# Nanobody mutations against a Treponema IS3 family transposase

Target, an IS3 family transposase from Treponema (possibly a single domain): MLNREFVATTFLSKLVTDISYFKVKDGWLYLSPILDLYNREIVAYACSRHVDAKLAVDTVTHRAEKYSLEGVLLHSDQGGTYTSHAYREKLTELGMIQSMSRRGNCWDNACIENFFGTIKCESGYYDTLENGLLTYKQMEELIGKYIEFFNNERIQKKLGWKSPVDFRTQVA

Starting nanobody: EVQLVESGGGQVETGGSLRLSCQASGSISGIRSMAWFRQRPGKEREFVATIDSSGGFTTYGSSVKGRFTISRDNAKSTVYLQMNSLKPEDTAVYYCYASRNGVPSWGQGTQVTVSS

The predicted pose of the binder on its target:
């Protein structure tokens, strides 16, 4: 049952979000992406030194600046960020539908957790742990370049060996 | 229309190395990622490696990671696959792939044979 909730047949209908962290010279960078379940595209992201409601609100706000999100489902875990009053109020203001997984149930977030694993493996992040940490700004720049690559050029078997953007823009 | 021509295939002993090349020609404006796939005897075509338009990001299939290296020379519209530590299970027809504006193109393939 839960797996069927994460099948999307149109772009910008069902989104997922979560937060991951990257070790940097003076602490941590927290990455908050929003992933579209239709084509696995990262449709918005934000980075911060802090995990808080502002990070999650900023991420949604970045996407809403360009497109109406009325009626769009946004799924997350039950973390304190996503249960905050500020986050819920923002989603209500945008006309979005909030969905949350049960505590400890990772099946609901598999796509976005796969993205976190992929970016860490492919961006060179693990090399920085052995060979010298990046500054926060350098890591932010690396993440931005990787997401651009992921969306526009990284071919995926699930998408018929197309990139996320190519998958949704293809002509039949 | 994009034409992709592979070269560099051949026969090599286990543990040996080969370098494949794929040159793109024709309507090459708008090519972004390029990739290698292979088809082993009796198997479906499988992903080997991809490289982005700038050469900054690469992805490898699990069976070749650490042994194969993909690279490209954009001035020559050419992508390469350096294959080291070859094993008999690497025996396959290797296909070049490019996506131009979301439309895939495939090469004709080059045979690689790794003898025991």
């Amino acid at each position: 049952m839960l797996n069927r909730e994460f099948v999307a047949t149109t772009f910008l209908s069902k989104l997922v979000t979560d937060i991951s962290y990257f070790k940097v010279k003076d602490g941590w960078l927290y990455l908050s992406p929003i992933l579209d379940l239709y084509n696995r595209e990262i449709v918005a992201y934000a980075c911060s030194r802090h995990v808080d409601a502002k990070l999650a609100v900023d991420t949604v706000t970045h996407r809403a600046e360009k497109y109406s999100l009325e009626g769009v489902l946004l799924h997350s875990d039950q973390g304190g960020t996503y249960t905050s009053h500020a986050y819920r109020e923002k989603l209500t203001e945008l006309g979005m539908i909030q969905s949350m997984s049960r505590r400890g149930n990772c099946w609901d977030n598999a796509c976005i957790e796969n993205f976190f694993g992929t970016i860490k493996c492919e961006s060179g992040y693990y090399d920085t742990l052995e060979n010298g940490l990046l500054t926060y700004k350098q890591m932010e720049e690396l993440i931005g370049k990787y997401i651009e690559f992921f969306n526009n050029e990284r071919i995926q078997k699930k998408l018929g060996w197309k990139s996320p953007v190519d998958f949704r823009t293809q002509v039949a | 229309e994009v034409q992709l021509v592979e070269s560099g295939g051949g026969q090599v002993e286990t543990g040996g190395s080969l370098r494949l090349s794929c040159q793109a020609s024709g309507s090459i404006s708008g090519i972004r990622s390029m990739a290698w796939f292979r088809q082993r005897p009796g198997k479906e075509r499988e992903f080997v490696a991809t490289i982005d338009s700038s050469g900054g990001f690469t992805t490898y299939g699990s069976s070749v990671k650490g042994r194969f290296t993909i690279s490209r020379d954009n001035a020559k519209s050419t992508v390469y696959l350096q294959m080291n530590s070859l094993k008999p299970e690497d025996t396959a027809v290797y296909y070049c792939y490019a996506s131009r504006n979301g439309v895939p193109s495939w090469g004709q393939g080059t045979q690689v044979t790794v003898s025991s």

The site combines helical target residues, including Glu122, Lys145, Phe149, Glu153 and Asp166, with loop residues, including Arg154, Ile155, Trp161 and Lys162. The binder's CDR1 meets Asn152, Glu153 and Asp166, while CDR2 lies across the helices. CDR3 and the framework residues Phe37 and Phe47 cover the loop around Ile155 and Trp161.

All structures and binding effects here are computed, not measured. Numbering runs sequentially along each chain, without an antibody scheme. Mutations are always in the binder, and each step modifies the running best, initially the starting nanobody.

## Step 1: Y97V and G102K

With Y97V and G102K in CDR3, the design comes out far behind in the prediction. The binder's Tyr97 rests against target Ile155 and hydrogen-bonds to the Trp161 backbone, while Gly102 grazes target Lys162 and Asp166. The variant has no reliable binding pose. Valine cannot supply that hydrogen bond, and lysine adds bulk and charge near Lys162, so either could be responsible.

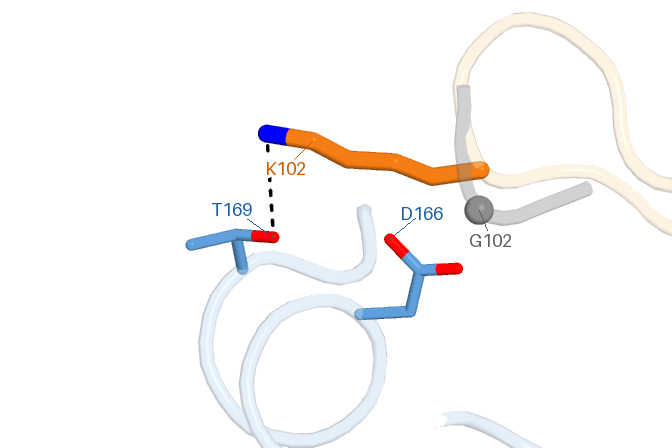
G102K near target Asp166 and Thr169, with old side chains gray, new ones orange and target residues blue. Dashes in these pictures mark polar contacts in a single prediction; a bond that most other predictions lack is treated as absent in the text.

## Step 2: S33H and T50M

S33H in CDR1 and T50M in CDR2 make the modelled interaction weaker. His33 keeps the serine's hydrogen bond to the target's Glu153 backbone and also touches Ile155. Met50 reaches target Phe149, Arg154 and Ile155, where threonine only brushes Ile155. The added contact does not explain the setback, and both mutations are dropped.

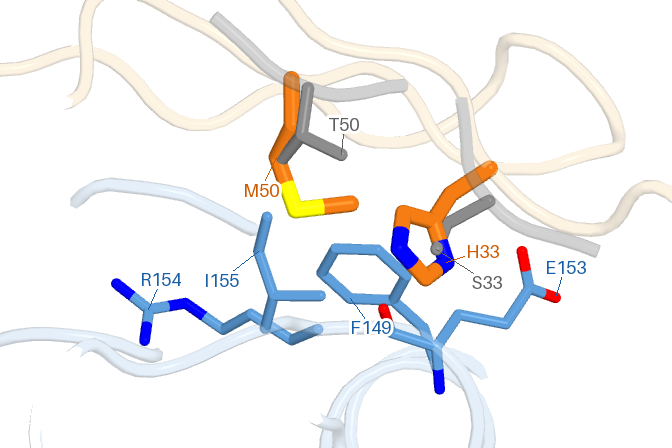
S33H and T50M with target Phe149, Glu153, Arg154 and Ile155.

## Step 3: S53R and G56L

The CDR2 pair S53R and G56L comes out ahead in the prediction and becomes the running best. Arg53 keeps the backbone hydrogen bond to target Glu153 and trades serine's side-chain hydrogen bond for packing against that residue. Leu56 lightly touches target Lys145, where glycine has no stable contact. Binder Phe47 gains contact with Ile155, while Arg32 and Ser33 stop packing against Glu153. A positive side chain plausibly suits this acidic spot, but the credit cannot be divided.

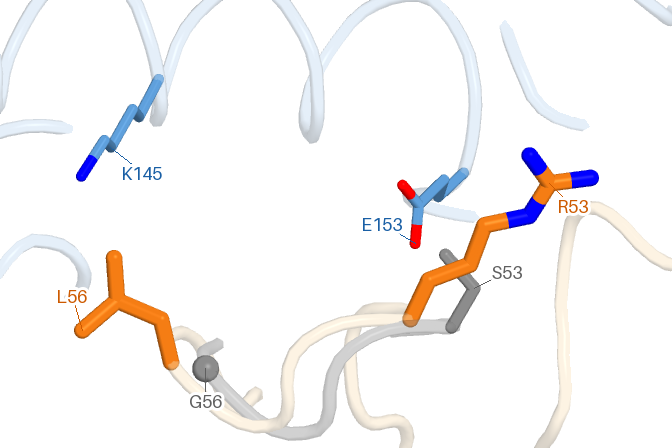
S53R and G56L with target Lys145 and Glu153.

## Step 4: T58A and S99L

Adding T58A in CDR2 and S99L in CDR3 gives a design expected to be a stronger binder, and both are carried forward. Position 58 only skims target Glu122, before and after. Leu99 gives up serine's hydrogen bond to target Asp166 and instead lies against Lys162 and Asp166. Even charged residues have carbon stretches that leucine can cover, which may outweigh the lost bond, though this step does not separate the mutations.

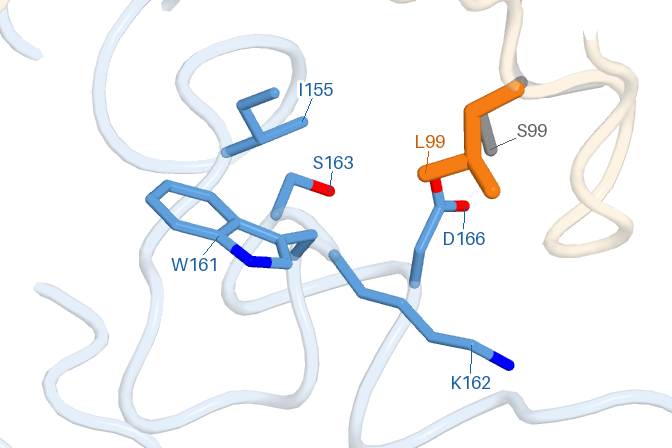
S99L with target Ile155, Trp161, Lys162, Ser163 and Asp166.

## Step 5: L56I

L56I, in CDR2, is expected to give a weaker binder. Leucine's light touch on target Lys145 disappears, and isoleucine finds no lasting partner. The two are isomers, so shape is the likely cause: branching next to the backbone may suit this loop less well. Leu56 stays.

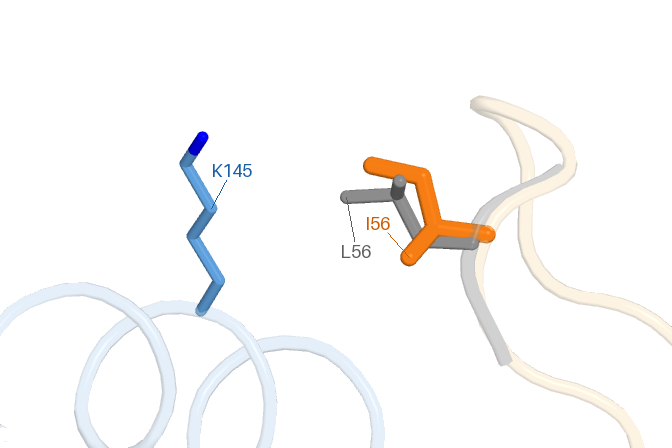
L56I beside target Lys145.

## Step 6: L99R

The modelled interaction gets much weaker with L99R in CDR3. Arg99 still touches target Lys162 and forms a salt bridge with Asp166. However, binder Gly102 loses a backbone hydrogen bond to Lys162 and Arg53 stops packing against Glu153, although Arg32 and Ser33 regain contact there. A long cation may fit poorly beside Lys162, especially with the binder's Arg32 already pairing with Asp166.

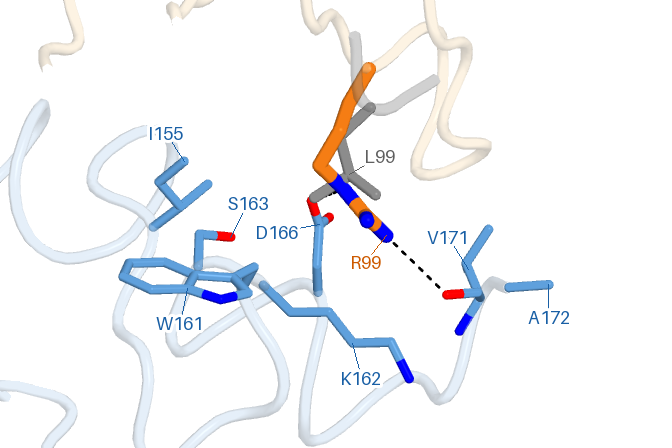
L99R among target Ile155, Trp161, Lys162, Ser163, Asp166, Val171 and Ala172.

## Step 7: S33H and D52Y

S33H with the CDR2 mutation D52Y falls far behind in the prediction. In the running best, Ser33 hydrogen-bonds to the target's Glu153 backbone, and Asp52 sits against Phe149, close to the like charge of Glu153. The variant cannot be placed with confidence. His33 allows a pose in step 2, so suspicion falls on the bulky tyrosine or on the two rings together.

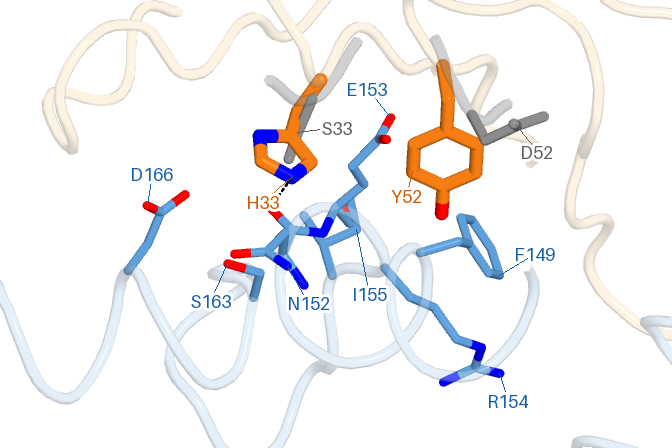
S33H and D52Y near target Phe149, Asn152, Glu153, Arg154, Ile155 and Asp166.

## Step 8: S33D and T59R

A much weaker binder is expected from S33D with the CDR2 mutation T59R. The running best's Thr59 nestles against target Glu122 and hydrogen-bonds to both it and Arg154. The variant has no dependable pose. Arginine could pair with Glu122 but would bring positive charge toward Arg154, while Asp33 puts an acid near Glu153, so either might disrupt the fit.

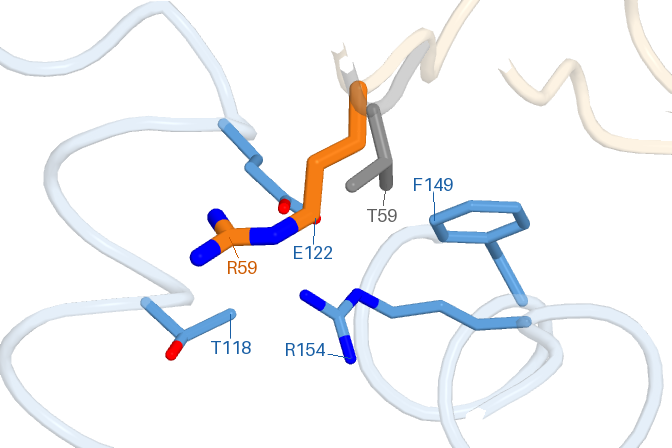
T59R, with the variant laid onto the earlier pose, near target Thr118, Glu122, Phe149 and Arg154.

## Step 9: D52I

D52I on its own makes the modelled interaction far weaker. Isoleucine keeps the contact with target Phe149 and replaces the close approach of like charges with packing against Glu153. That looks favorable, so the contacts do not account for the result. Perhaps a branched, nonpolar side chain crowds the site or shields the glutamate from water.

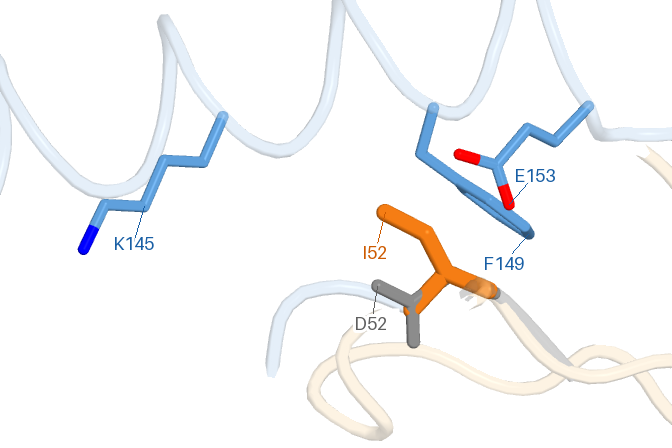
D52I with target Lys145, Phe149 and Glu153.

## Step 10: S33G and L99R

Combining S33G with L99R leaves the design far behind in the prediction. Gly33 loses serine's hydrogen bond and only grazes target Glu153 and Ile155. Arg99 bridges to target Asp166 and hydrogen-bonds to Gln170, and Leu56 settles against Lys145, but Gly102 again loses its bond to Lys162. L99R alone causes a large setback, so the glycine's share is unclear.

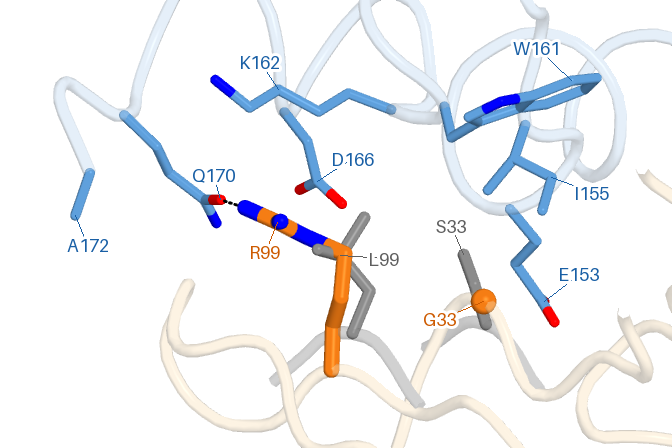
L99R and S33G near target Glu153, Ile155, Trp161, Lys162, Asp166 and Gln170.

## Step 11: S33G and R53Y

With S33G and R53Y, the design is expected to be a weaker binder. Both positions hydrogen-bond to target Glu153 through their backbones, but Tyr53 lacks arginine's packing and charge. Binder Arg32 gains contact with Glu153, while Leu99 loses Asp166. Removing a cation beside the glutamate may matter, though the glycine could also contribute.

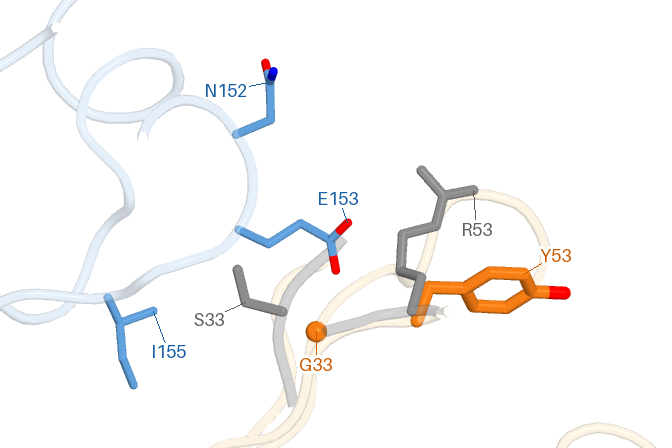
S33G and R53Y with target Asn152, Glu153 and Ile155.

## Step 12: S33Y and T59S

The prediction puts S33Y with T59S far behind. No trustworthy pose emerges to compare with Ser33's bond to target Glu153 or Thr59's bonds to Glu122 and Arg154. Serine at 59 keeps the hydroxyl and loses only a methyl group, so the much larger ring at 33 is the likelier, though unproven, cause.

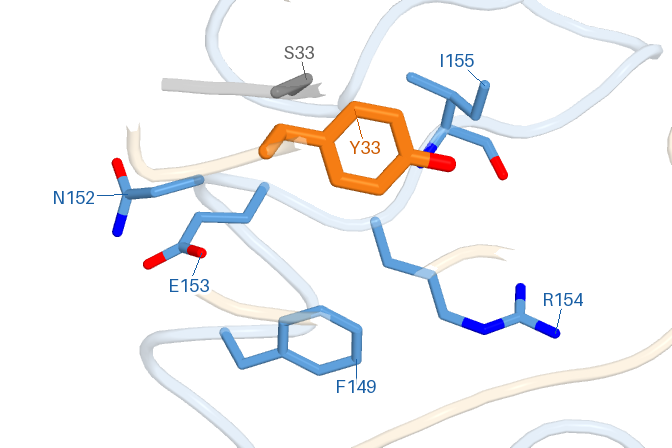
S33Y near target Phe149, Asn152, Glu153, Arg154 and Ile155.

## Step 13: D52S

With D52S, the modelled interaction gets stronger, and this design becomes the running best. Serine keeps the contact with target Phe149 and removes the negative charge beside Glu153. Isoleucine also removes that charge in step 9 yet fares badly, so the position appears to need a side chain that is small and polar as well as neutral.

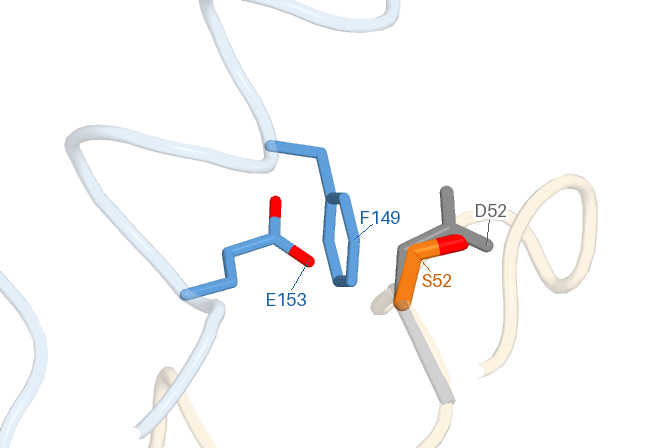
D52S with target Phe149 and Glu153.

## Step 14: R32Y and S33D

The CDR1 pair R32Y and S33D is expected to bind far more weakly. Arg32's salt bridge to target Asp166 disappears, and tyrosine makes no lasting contact. Asp33 loses serine's hydrogen bond and presses against Glu153, close to the negative charges of both Glu153 and Asp166. Together the mutations appear to turn attraction into repulsion.

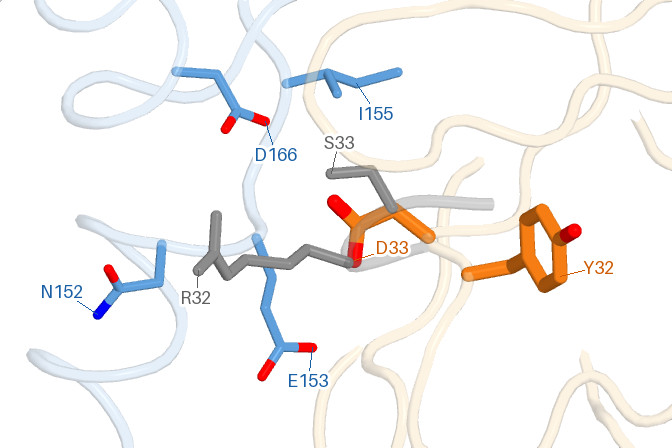
R32Y and S33D with target Asn152, Glu153, Ile155 and Asp166.

## Step 15: A58T

Restoring threonine with A58T leaves the predicted binding about level, and Ala58 stays. Either residue only skims target Glu122. Binder Arg53 gains a salt bridge to Glu153, without a clear overall benefit. The indifference of position 58 suggests that S99L supplies the gain in step 4.

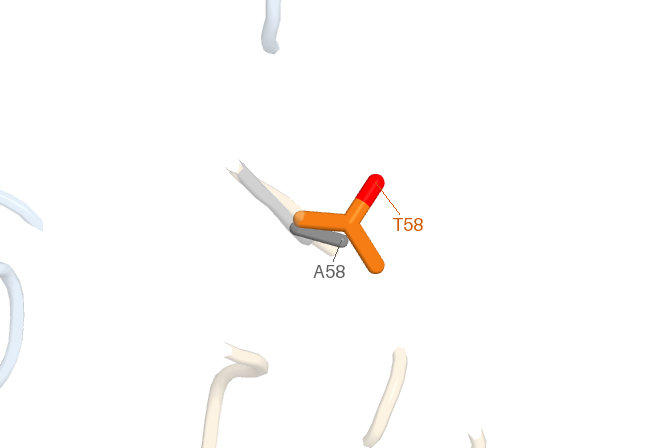
A58T, with no target residue near enough to be drawn.

## Step 16: S33D and S52D

S33D and S52D together come out far behind in the prediction. They replace the serines that bond to the target's Glu153 backbone and touch Phe149, and the resulting pose is too uncertain to interpret. Each aspartate permits a pose in an earlier design, so placing both near Glu153 may concentrate too much negative charge.

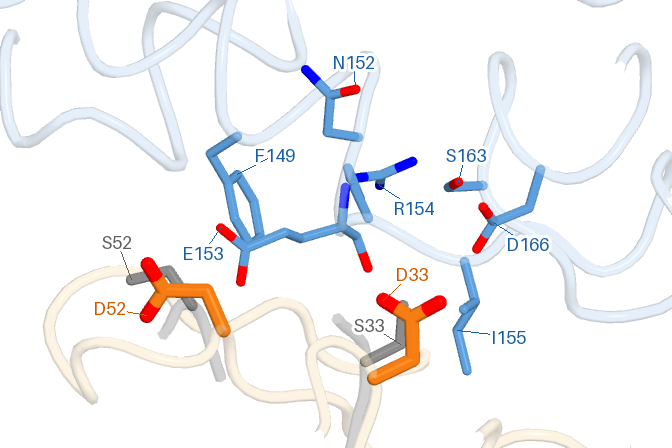
S33D and S52D near target Phe149, Asn152, Glu153, Arg154, Ile155 and Asp166.

## Step 17: F57G and T59Y

F57G and T59Y in CDR2 make the modelled interaction much weaker. Phe57 lies among target Ser123, Leu142, Lys145, Tyr146 and Phe149, and glycine keeps none of these contacts. Tyr59 reaches Glu122, Tyr146 and Phe149 but loses threonine's hydrogen bonds. The pose shifts, taking binder Phe47 and Thr50 off Ile155 and loosening Arg53 from Glu153. A ring at 59 apparently cannot replace the one at 57.

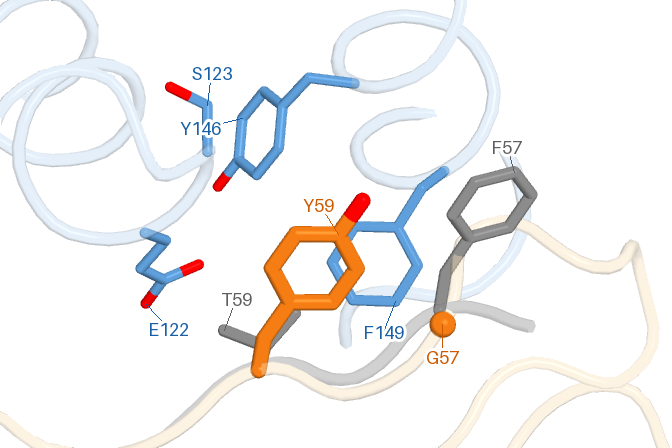
F57G and T59Y, with the old binder laid onto the new pose, near target Glu122, Ser123, Tyr146 and Phe149.

## The overall best

The best design comes from step 13 and carries D52S, S53R, G56L, T58A and S99L. It comes out far ahead of the start in the prediction, with a confidently modelled interface.

Final nanobody: EVQLVESGGGQVETGGSLRLSCQASGSISGIRSMAWFRQRPGKEREFVATISRSGLFATYGSSVKGRFTISRDNAKSTVYLQMNSLKPEDTAVYYCYALRNGVPSWGQGTQVTVSS

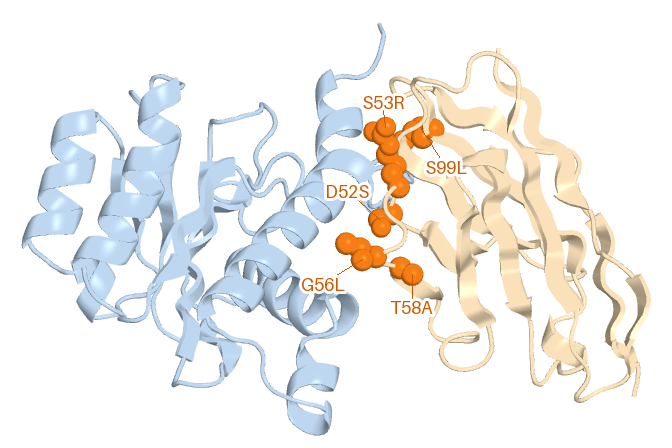
The final complex, with the target pale blue, the binder pale orange and side chains that differ from the start as orange spheres.

## What this target wants

The predictions favor aromatic cover on two patches. Binder Phe57 fills the helical surface around target Leu142, Tyr146 and Phe149. Binder Phe37, Phe47 and Tyr97 cover the Ile155 and Trp161 loop, with Thr50 also touching Ile155 and Tyr97 bonding to the backbone.

Around the target's acidic Glu153 and Asp166, they favor arginine at binder positions 32 and 53 and small, neutral serines at 33 and 52. Thr59 supplies hydrogen bonds to target Glu122 and Arg154, and Gly102 a backbone bond to Lys162. Leucine is preferred at 99 and 56, while 58 accepts alanine or threonine. Support is most direct at 52, 56, 58 and 99, the positions mutated alone.

The predictions argue against acids or bulky side chains at 33 and 52, isoleucine at 56, arginine at 99, and stripping the rings from 57 or 97. Extra contacts, even a new salt bridge, do not by themselves mean stronger predicted binding.